# Editing a minibinder against a bacterial glycine cleavage system H protein

Target sequence: MNVPEGIKYTKEHEWCRKEEDGTVTIGITDHAQDALGDVVYVELPQVGEEYESGSELAEVESTKATAPVYSPVTGKVVAVNDQVESTPELVNRSPYDEGWLVRMEMSVPSQYSKLLTAESYRKHLEEEEEG

Starting binder, 74 residues: HHLSPLGRRERDARIAELERQKEGFRVLVVSAAQEEEALGVTDPEMKAMFDETIAFGYRQAKIVKEEITRLRAL

Predicted complex (target, then binder):
């Protein structure tokens, strides 16, 4: 499974990348898209909506399952990826690039530093496989 | 955004109706995708029919979602 360095992760298989302007971009990991299978529907929030860390931000649905996407941070939605609404397979093909879901402005920036590093997330994946 | 109690009831009832419509379009998209997979569709005309049904569902779900968001902001 691909786990890029230099971005952050959650135990719920979201990734979170801080951008140069201080916003964060959010999506699901390569592990999550592989476990879901072929993604056919994505429910995204509206720009301007506010979310608390850990609350449901979006939903991703495959032919097999529905998975909630939990916000890794508390903040306000500033952009959503319109392309994944009409081309959900981008989530499978390019989870860390074209398949991004939501961008947020953080209201509690310290939450970002507490997210998992790539190393910690890989360890989490190993633990899930063993359990 | 201080609707009267009656205005809030009417808005909330409209939102509930739109949520049901949105669920219908989601089901349309997912069931069409599941059926296409189960049939193993390779015929170009059949594939185009499934793709158009799915694309229609995406467009309608987006329209309904946008209206729900507008009403919630009232």
């Amino acid at each position: 499974m691909n786990v890029p360095e230099g971005i952050k992760y959650t135990k719920e298989h979201e990734w979170c990348r801080k951008e140069e302007d201080g916003t964060v971009t959010i999506g699901i990991t390569d592990h999550a898209q592989d476990a879901l299978g072929d993604v056919v529907y994505v429910e995204l929030p509206q720009v301007g909506e506010e979310y608390e860390s850990g609350s449901e931000l979006a939903e991703v649905e495959s032919t097999k399952a529905t998975a909630p996407v939990y916000s890794p941070v508390t903040g306000k939605v500033v952009a959503v990826n319109d392309q994944v609404e009409s081309t959900p397979e981008l989530v499978n093909r390019s989870p860390y690039d074209e398949g991004w879901l939501v961008r947020m402005e953080m209201s509690v920036p310290s939450q970002y530093s507490k997210l998992l590093t790539a190393e910690s997330y890989r360890k989490h994946l190993e633990e899930e496989e063993e359990g | 955004h201080h609707l009267s109690p009656l205005g809030r009831r009417e808005r909330d009832a409209r939102i509930a109706e739109l949520e049901r419509q949105k669920e219908g379009f989601r089901v349309l998209v997912v069931s069409a995708a599941q059926e296409e997979e189960a049939l193993g569709v390779t015929d170009p005309e059949m594939k185009a029919m499934f793709d158009e049904t799915i694309a229609f569902g995406y467009r309608q779900a987006k329209i309904v979602k946008e209206e729900i968001t507008r009403l919630r902001a009232l």

The site on the H protein was a patch of strands and loops in which V40 and Y41 lay among acidic residues, including D38, E43, E61 and E85. The binder met it with two helices.

On binder helix 1, K22 and R26 formed salt bridges with target E43 and E61, respectively. Binder R26 and V29 rested on target Y41, V30 on target E61, and A33 on target V40, while Q34 and E37 hydrogen-bonded to target T63. On helix 2, Y58 and A61 lay against target Y41, and Y58 also bonded to the backbone of target V40. Binder K65 engaged target E85 and the L44 backbone, and T69 touched target Q46.

Nothing here was measured: all structures and outcomes were computational predictions. Each step applied edits to the incumbent, the best design up to that point.

## 1. L6I + E66D

L6I + E66D gave a predicted gain, and both edits were carried forward. Neither binder position, 6 on helix 1 or 66 on helix 2, held a steady contact with the target before or after. One edit rearranged a hydrophobic side chain and the other shortened an acid. The contacts did not explain the gain.

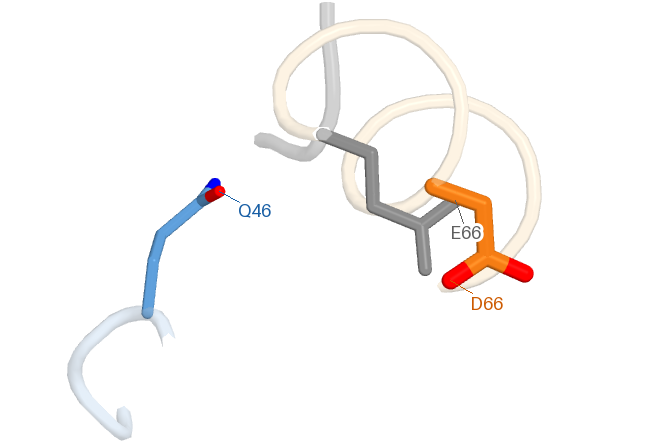
Binder edit E66D beside target Q46, with the old side chain in gray, the new one in orange and the target in blue. Throughout, dashed lines are the polar contacts of just the one model drawn; the text follows the consensus of the predictions, so the two can differ.

## 2. K65H + R72H

K65H + R72H made a poorer predicted binder and was dropped. On helix 2, K65 had formed a salt bridge with target E85, and R72 with target E49. Both histidines met target Q46 instead, H65 through a hydrogen bond and H72 through packing. Histidine is shorter and mostly uncharged at neutral pH, so it probably suited these acids less well.

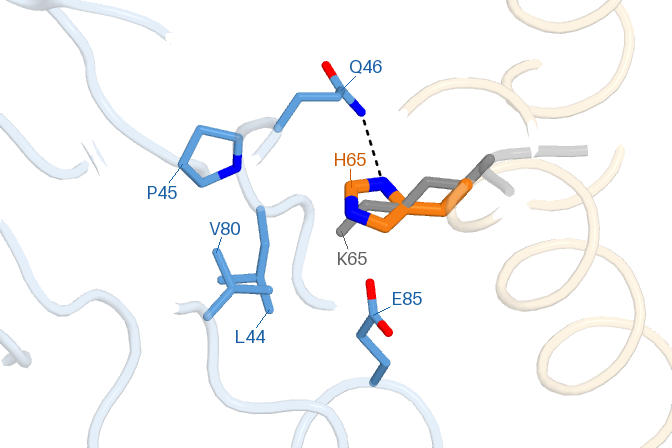
Binder edit K65H with target L44, Q46 and E85.

## 3. E37Y + T69R

E37Y + T69R brought a large predicted loss, and the incumbent stayed. Binder E37 had hydrogen-bonded to target T63, and binder T69 to target Q46. Removing an acid near target D38 might look helpful, but with these bulkier side chains the binder could no longer be placed reliably. Neither edit could be blamed separately.

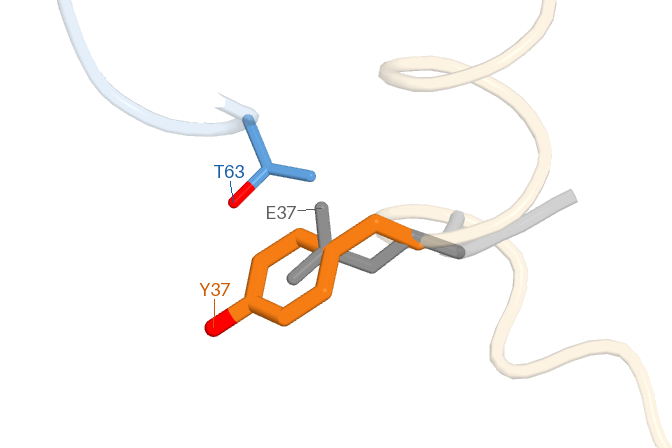
Binder edit E37Y next to target T63.

## 4. T69Y

T69Y left predicted binding about the same and was not kept. The threonine's hydrogen bond to target Q46 gave way to tyrosine packing against the same residue, while binder E37 stopped packing against target T63. The added aromatic surface may have roughly balanced what was lost.

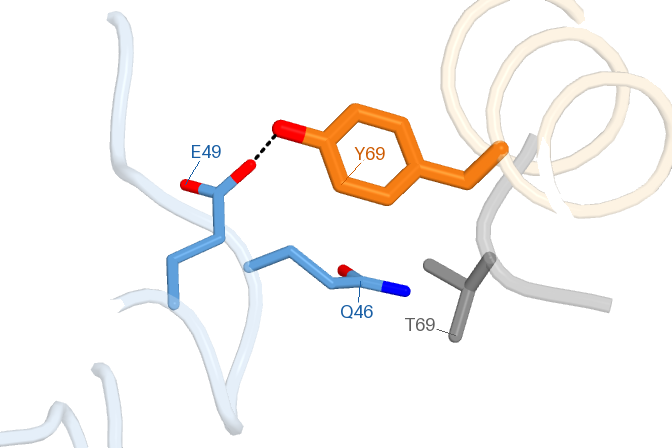
Binder edit T69Y with target Q46 and E49.

## 5. Y58S + K65R

With Y58S + K65R, the binder was predicted to bind far more weakly, so both edits were discarded. Y58 had bonded to the backbone of target V40 and lain against target S86 and P88, whereas serine only grazed target V40 and E85. R65 kept the salt bridge to target E85 and added another to target D82, which binder K62 now also touched. The extra charge pairing apparently could not make up for the lost reach at 58, though the edits were not tested apart.

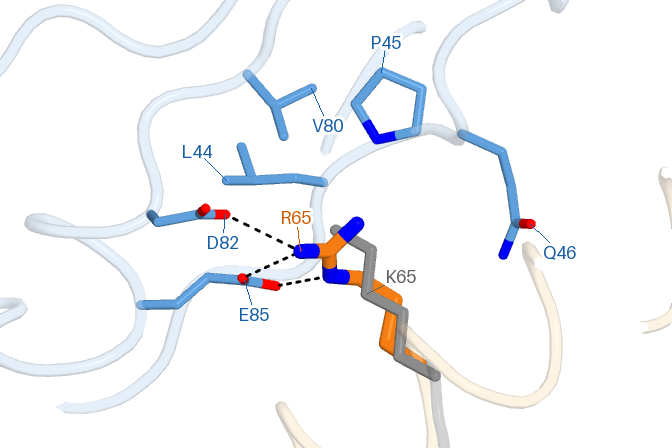
Binder edit K65R among target L44, Q46, D82 and E85.

## 6. K65M + R72T

K65M + R72T was predicted to destabilize the complex greatly and was rejected. It removed the binder's positive partners for target E85 and E49, and no dependable binding arrangement emerged. Methionine retains much of lysine's length without its charge, while threonine is short and neutral. As in step 2, the result suggested that this stretch of helix 2 needed positive charge.

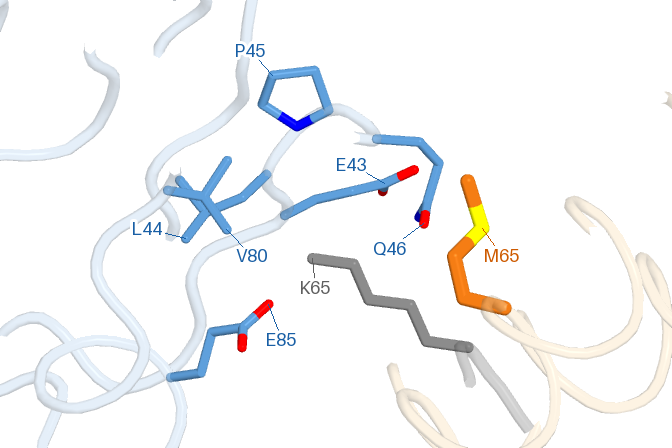
Binder edit K65M with target E43, L44, Q46 and E85.

## 7. K65E

K65E alone was expected to hurt badly, and the incumbent stood. The lysine that had paired with target E85 became an acid, and the binder's position on the target grew uncertain. This step isolated position 65. The likely cause was that attraction to an acidic patch had turned into repulsion.

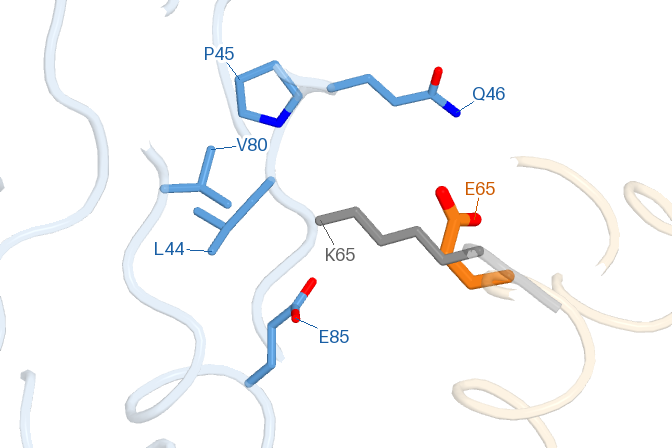
Binder edit K65E near target L44, Q46 and E85.

## 8. V30S + E37D

A large predicted loss followed V30S + E37D, and neither edit was retained. On helix 1, V30 had rested against target E61, and E37 had bonded to target T63. The variant gave no trustworthy complex from which to read new contacts. Serine offers less nonpolar surface than valine, and aspartate has less reach than glutamate, so either could have loosened the fit.

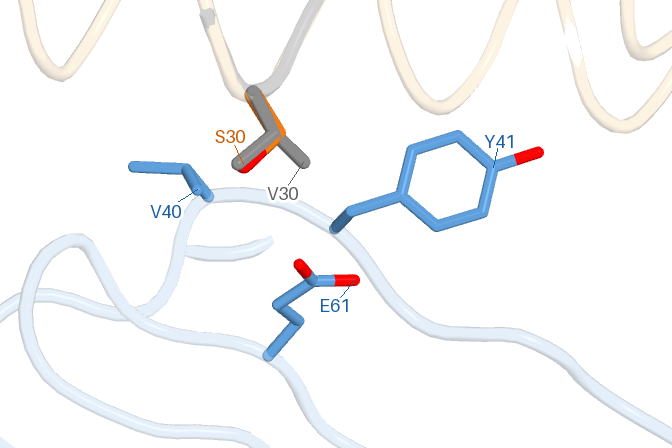
Binder edit V30S, with the variant laid onto the incumbent's pose beside target V40, Y41 and E61.

## 9. Y58R

The Y58R variant was predicted to bind more tightly and became the incumbent. Arginine preserved the hydrogen bond to the backbone of target V40 and the packing against target P88, although the contact with target S86 disappeared. Like tyrosine, it can donate a hydrogen bond far from its own backbone. Its positive charge may also have suited the acidic surface, but no new salt bridge appeared to support that explanation.

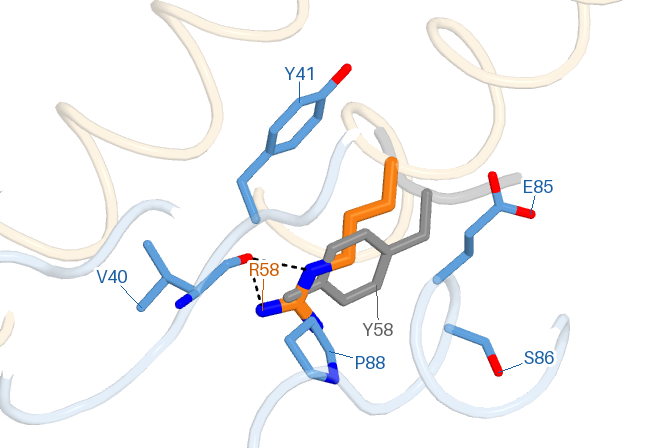
Binder edit Y58R with target V40, Y41, S86 and P88.

## 10. K22P + D66N

K22P + D66N was expected to hurt and was set aside. K22 had paired with target E43, whereas proline merely brushed target Y41. Proline also lacks the backbone hydrogen that a regular helix uses, so it may have disturbed helix 1. N66 lost the faint contact that D66 had made with target Q46. Elsewhere, binder K65 and T69 lost their hydrogen bonds to target L44 and Q46, although binder R72 gained a bond to that glutamine.

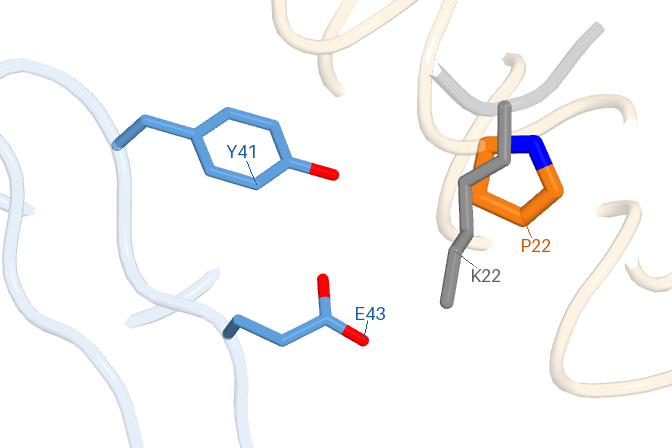
Binder edit K22P beside target Y41 and E43.

## 11. A33Q + R58L

A33Q + R58L produced a much poorer predicted binder, leaving the incumbent in place. Both binder positions had met target V40, A33 by packing and R58 by a backbone hydrogen bond. Afterward, the binder had no well-defined placement. Leucine's side chain cannot make that bond, and glutamine may have crowded a space that fitted alanine.

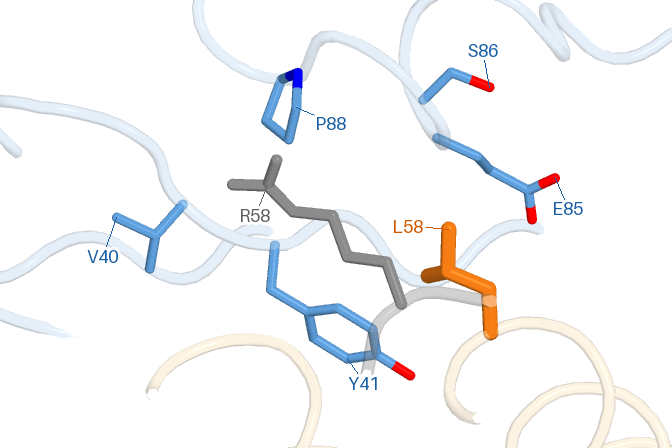
Binder edit R58L with target V40, Y41 and P88.

## 12. R58Y + D66H

R58Y + D66H was a large predicted loss and was not adopted. R58 had engaged target V40 and P88, while D66 had only skimmed target Q46. The new complex was too uncertain to interpret. Because tyrosine was restored, this variant differed from the step 1 design only by H66. That implicated the histidine, at least alongside Y58, though the sparse contacts at 66 did not reveal why.

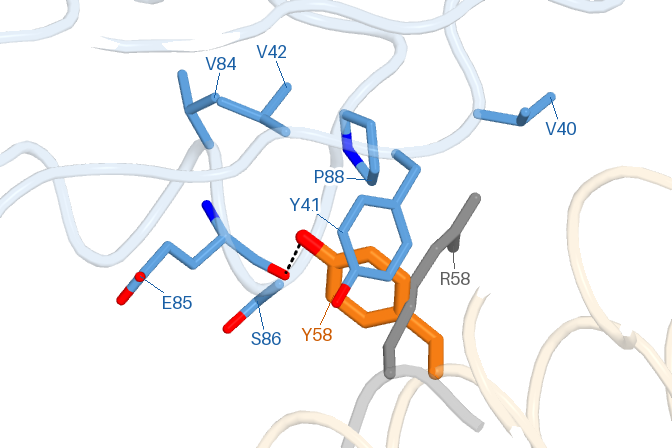
Binder edit R58Y among target V40, Y41, E85, S86 and P88.

## 13. V27A + T69Y

V27A + T69Y was predicted to stabilize the complex, and the pair joined the incumbent. Position 27 on helix 1 had no steady target contact in either form. Y69 gave up threonine's hydrogen bond to target Q46 but still packed there, and it reached target E49 with both packing and a hydrogen bond. Binder R26 gained a salt bridge to target E59, binder K65 gained one to target E43, and binder V29 settled against target V40.

T69Y alone had made little difference in step 4. The gain may therefore have come from A27, or from the way Y69 worked with A27 or R58.

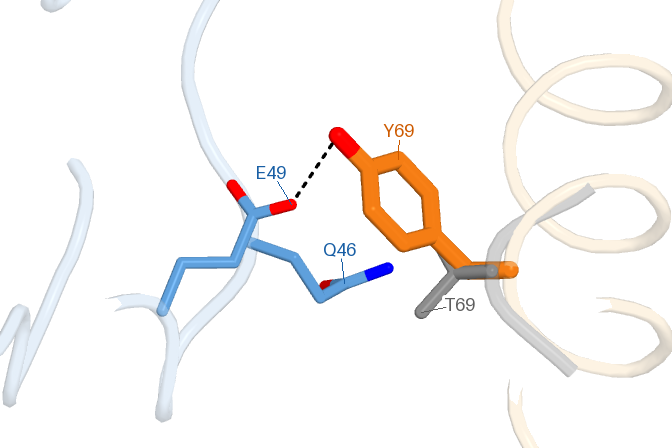
Binder edit T69Y alongside target Q46 and E49.

## 14. V30H

The V30H variant was predicted to bind more weakly, so valine stayed. Histidine kept valine's packing against target E61, added a hydrogen bond to it and touched target T63. However, binder V29 came off target Y41, binder Q34 stopped packing against target T63, and binder E37 moved away from target D38. The larger ring probably shifted helix 1, gaining local contacts at its neighbors' expense.

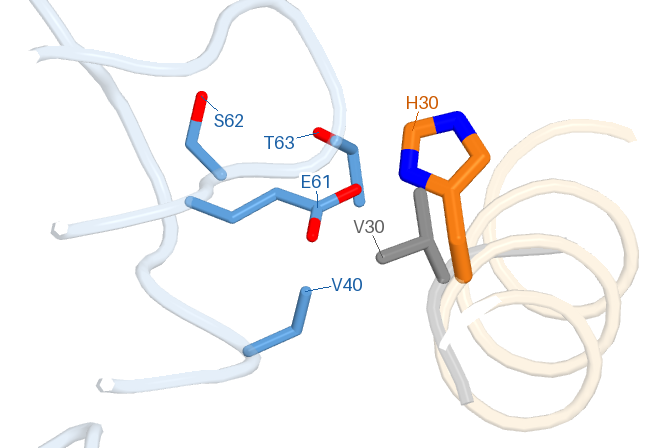
Binder edit V30H with target V40, E61, S62 and T63.

## 15. E37D + R58T

E37D + R58T was predicted to destabilize the complex severely and was discarded. D37 lost the hydrogen bond to target T63 yet remained near the like charge of target D38. T58 made only glancing contact with target E85 and S86, in place of arginine's hold on target V40 and P88. Binder V29 also lost target Y41. Both new side chains seemed too short for their predecessors' roles.

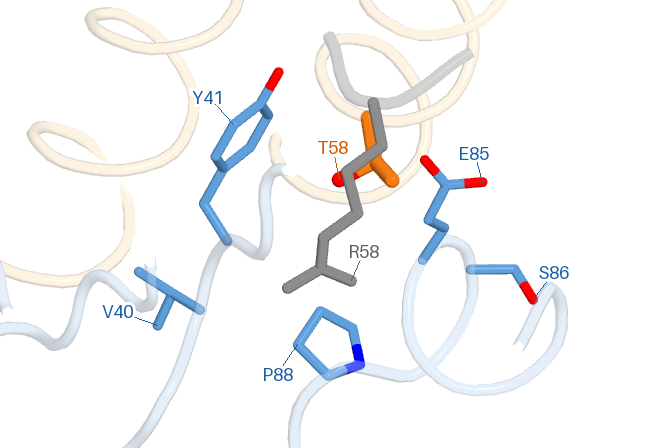
Binder edit R58T near target V40, E85, S86 and P88.

## 16. R26E

R26E caused a large predicted loss, and arginine was retained. R26 had lain against target Y41 while forming salt bridges with target E59 and E61. With glutamate there, no credible docking remained. A negative side chain facing those acids would probably be repelled, and it would offer less surface to the tyrosine ring.

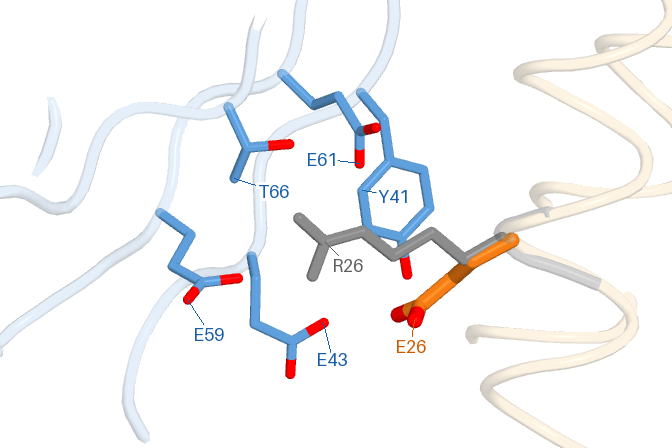
Binder edit R26E, with the variant laid onto the incumbent's pose near target Y41, E43, E59 and E61.

## 17. R58G

R58G yielded a far poorer predicted binder and was rejected. Glycine made no steady contact where arginine had reached target V40 and P88. The changes spread, as binder V29 left target Y41 and binder K65 lost its salt bridge to target E43. This single edit suggested that the side chain at 58 helped seat both helices, although glycine's flexibility may also have weakened helix 2.

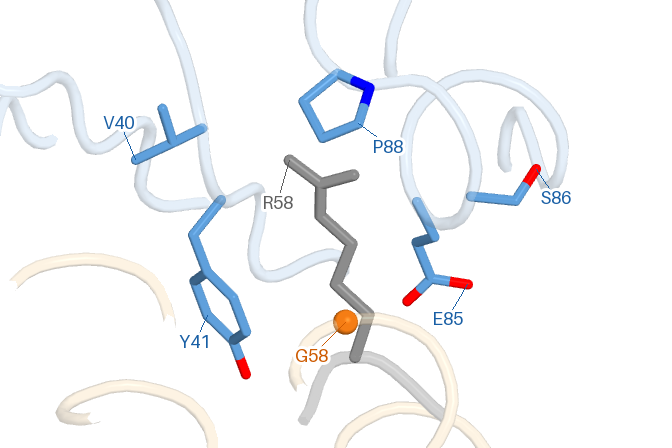
Binder edit R58G with target V40, Y41 and P88.

## 18. V30R + R58Y

V30R + R58Y was expected to hurt greatly, and the incumbent held. V30 had packed against target E61, and R58 had engaged target V40 and P88, but the variant could not be positioned with confidence. Arginine near a target acid might seem attractive. Given step 14, its bulk may instead have disrupted helix 1, while the return to tyrosine undid the favorable edit of step 9.

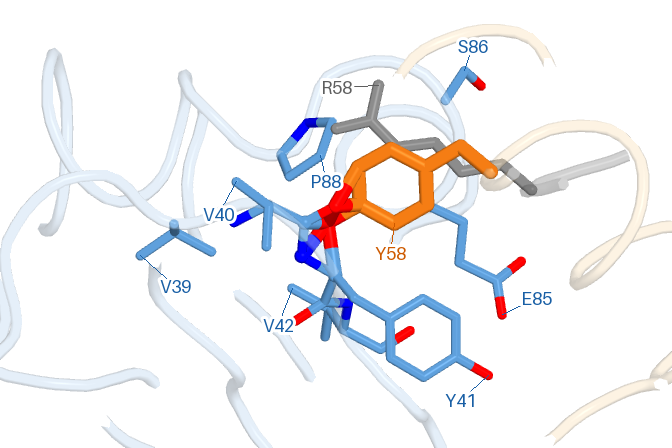
Binder edit R58Y beside target V40, Y41, S86 and P88.

## The final design

The best design was the incumbent from step 13, carrying L6I + V27A + Y58R + E66D + T69Y. It was a far better predicted binder than the start, with a confidently modelled interface.

Final sequence: HHLSPIGRRERDARIAELERQKEGFRALVVSAAQEEEALGVTDPEMKAMFDETIAFGRRQAKIVKDEIYRLRAL

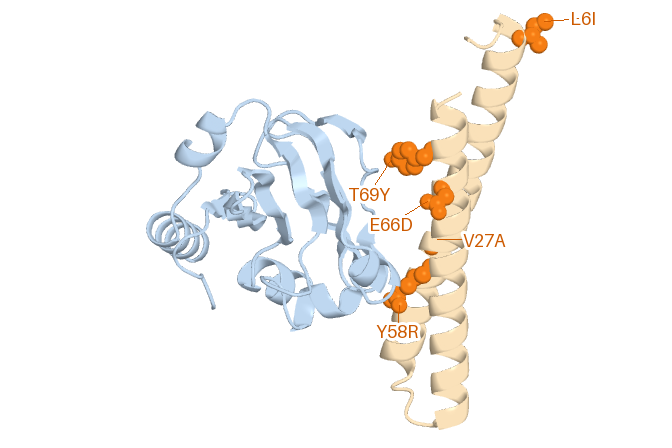
The final complex, with the target in pale blue, the binder in pale orange and side chains that differ from the start as orange spheres.

## What this target wants from a binder

The predictions favored long, positive side chains facing the target's acids: binder K22 at target E43, R26 at target E59 and E61, and K65 at target E43 and E85. At binder position 58 they favored a long hydrogen-bond donor that reached the target's V40 backbone and packed against its P88, with arginine ahead of tyrosine.

Compact nonpolar binder residues V29, A33 and A61 covered target V40 and Y41, although none was edited alone. Valine beat histidine at binder position 30, and Q34 and E37 supplied hydrogen bonds to target T63. Binder Y69 reached target Q46 and E49, but was expected to help only as part of a combination.

The predictions argued against acids at binder positions 26 and 65, short or purely nonpolar residues at 58, bulk at 30 and histidine at 66. Paired edits also cautioned against proline at 22, replacing E37, and removing the charges at 65 and 72 together.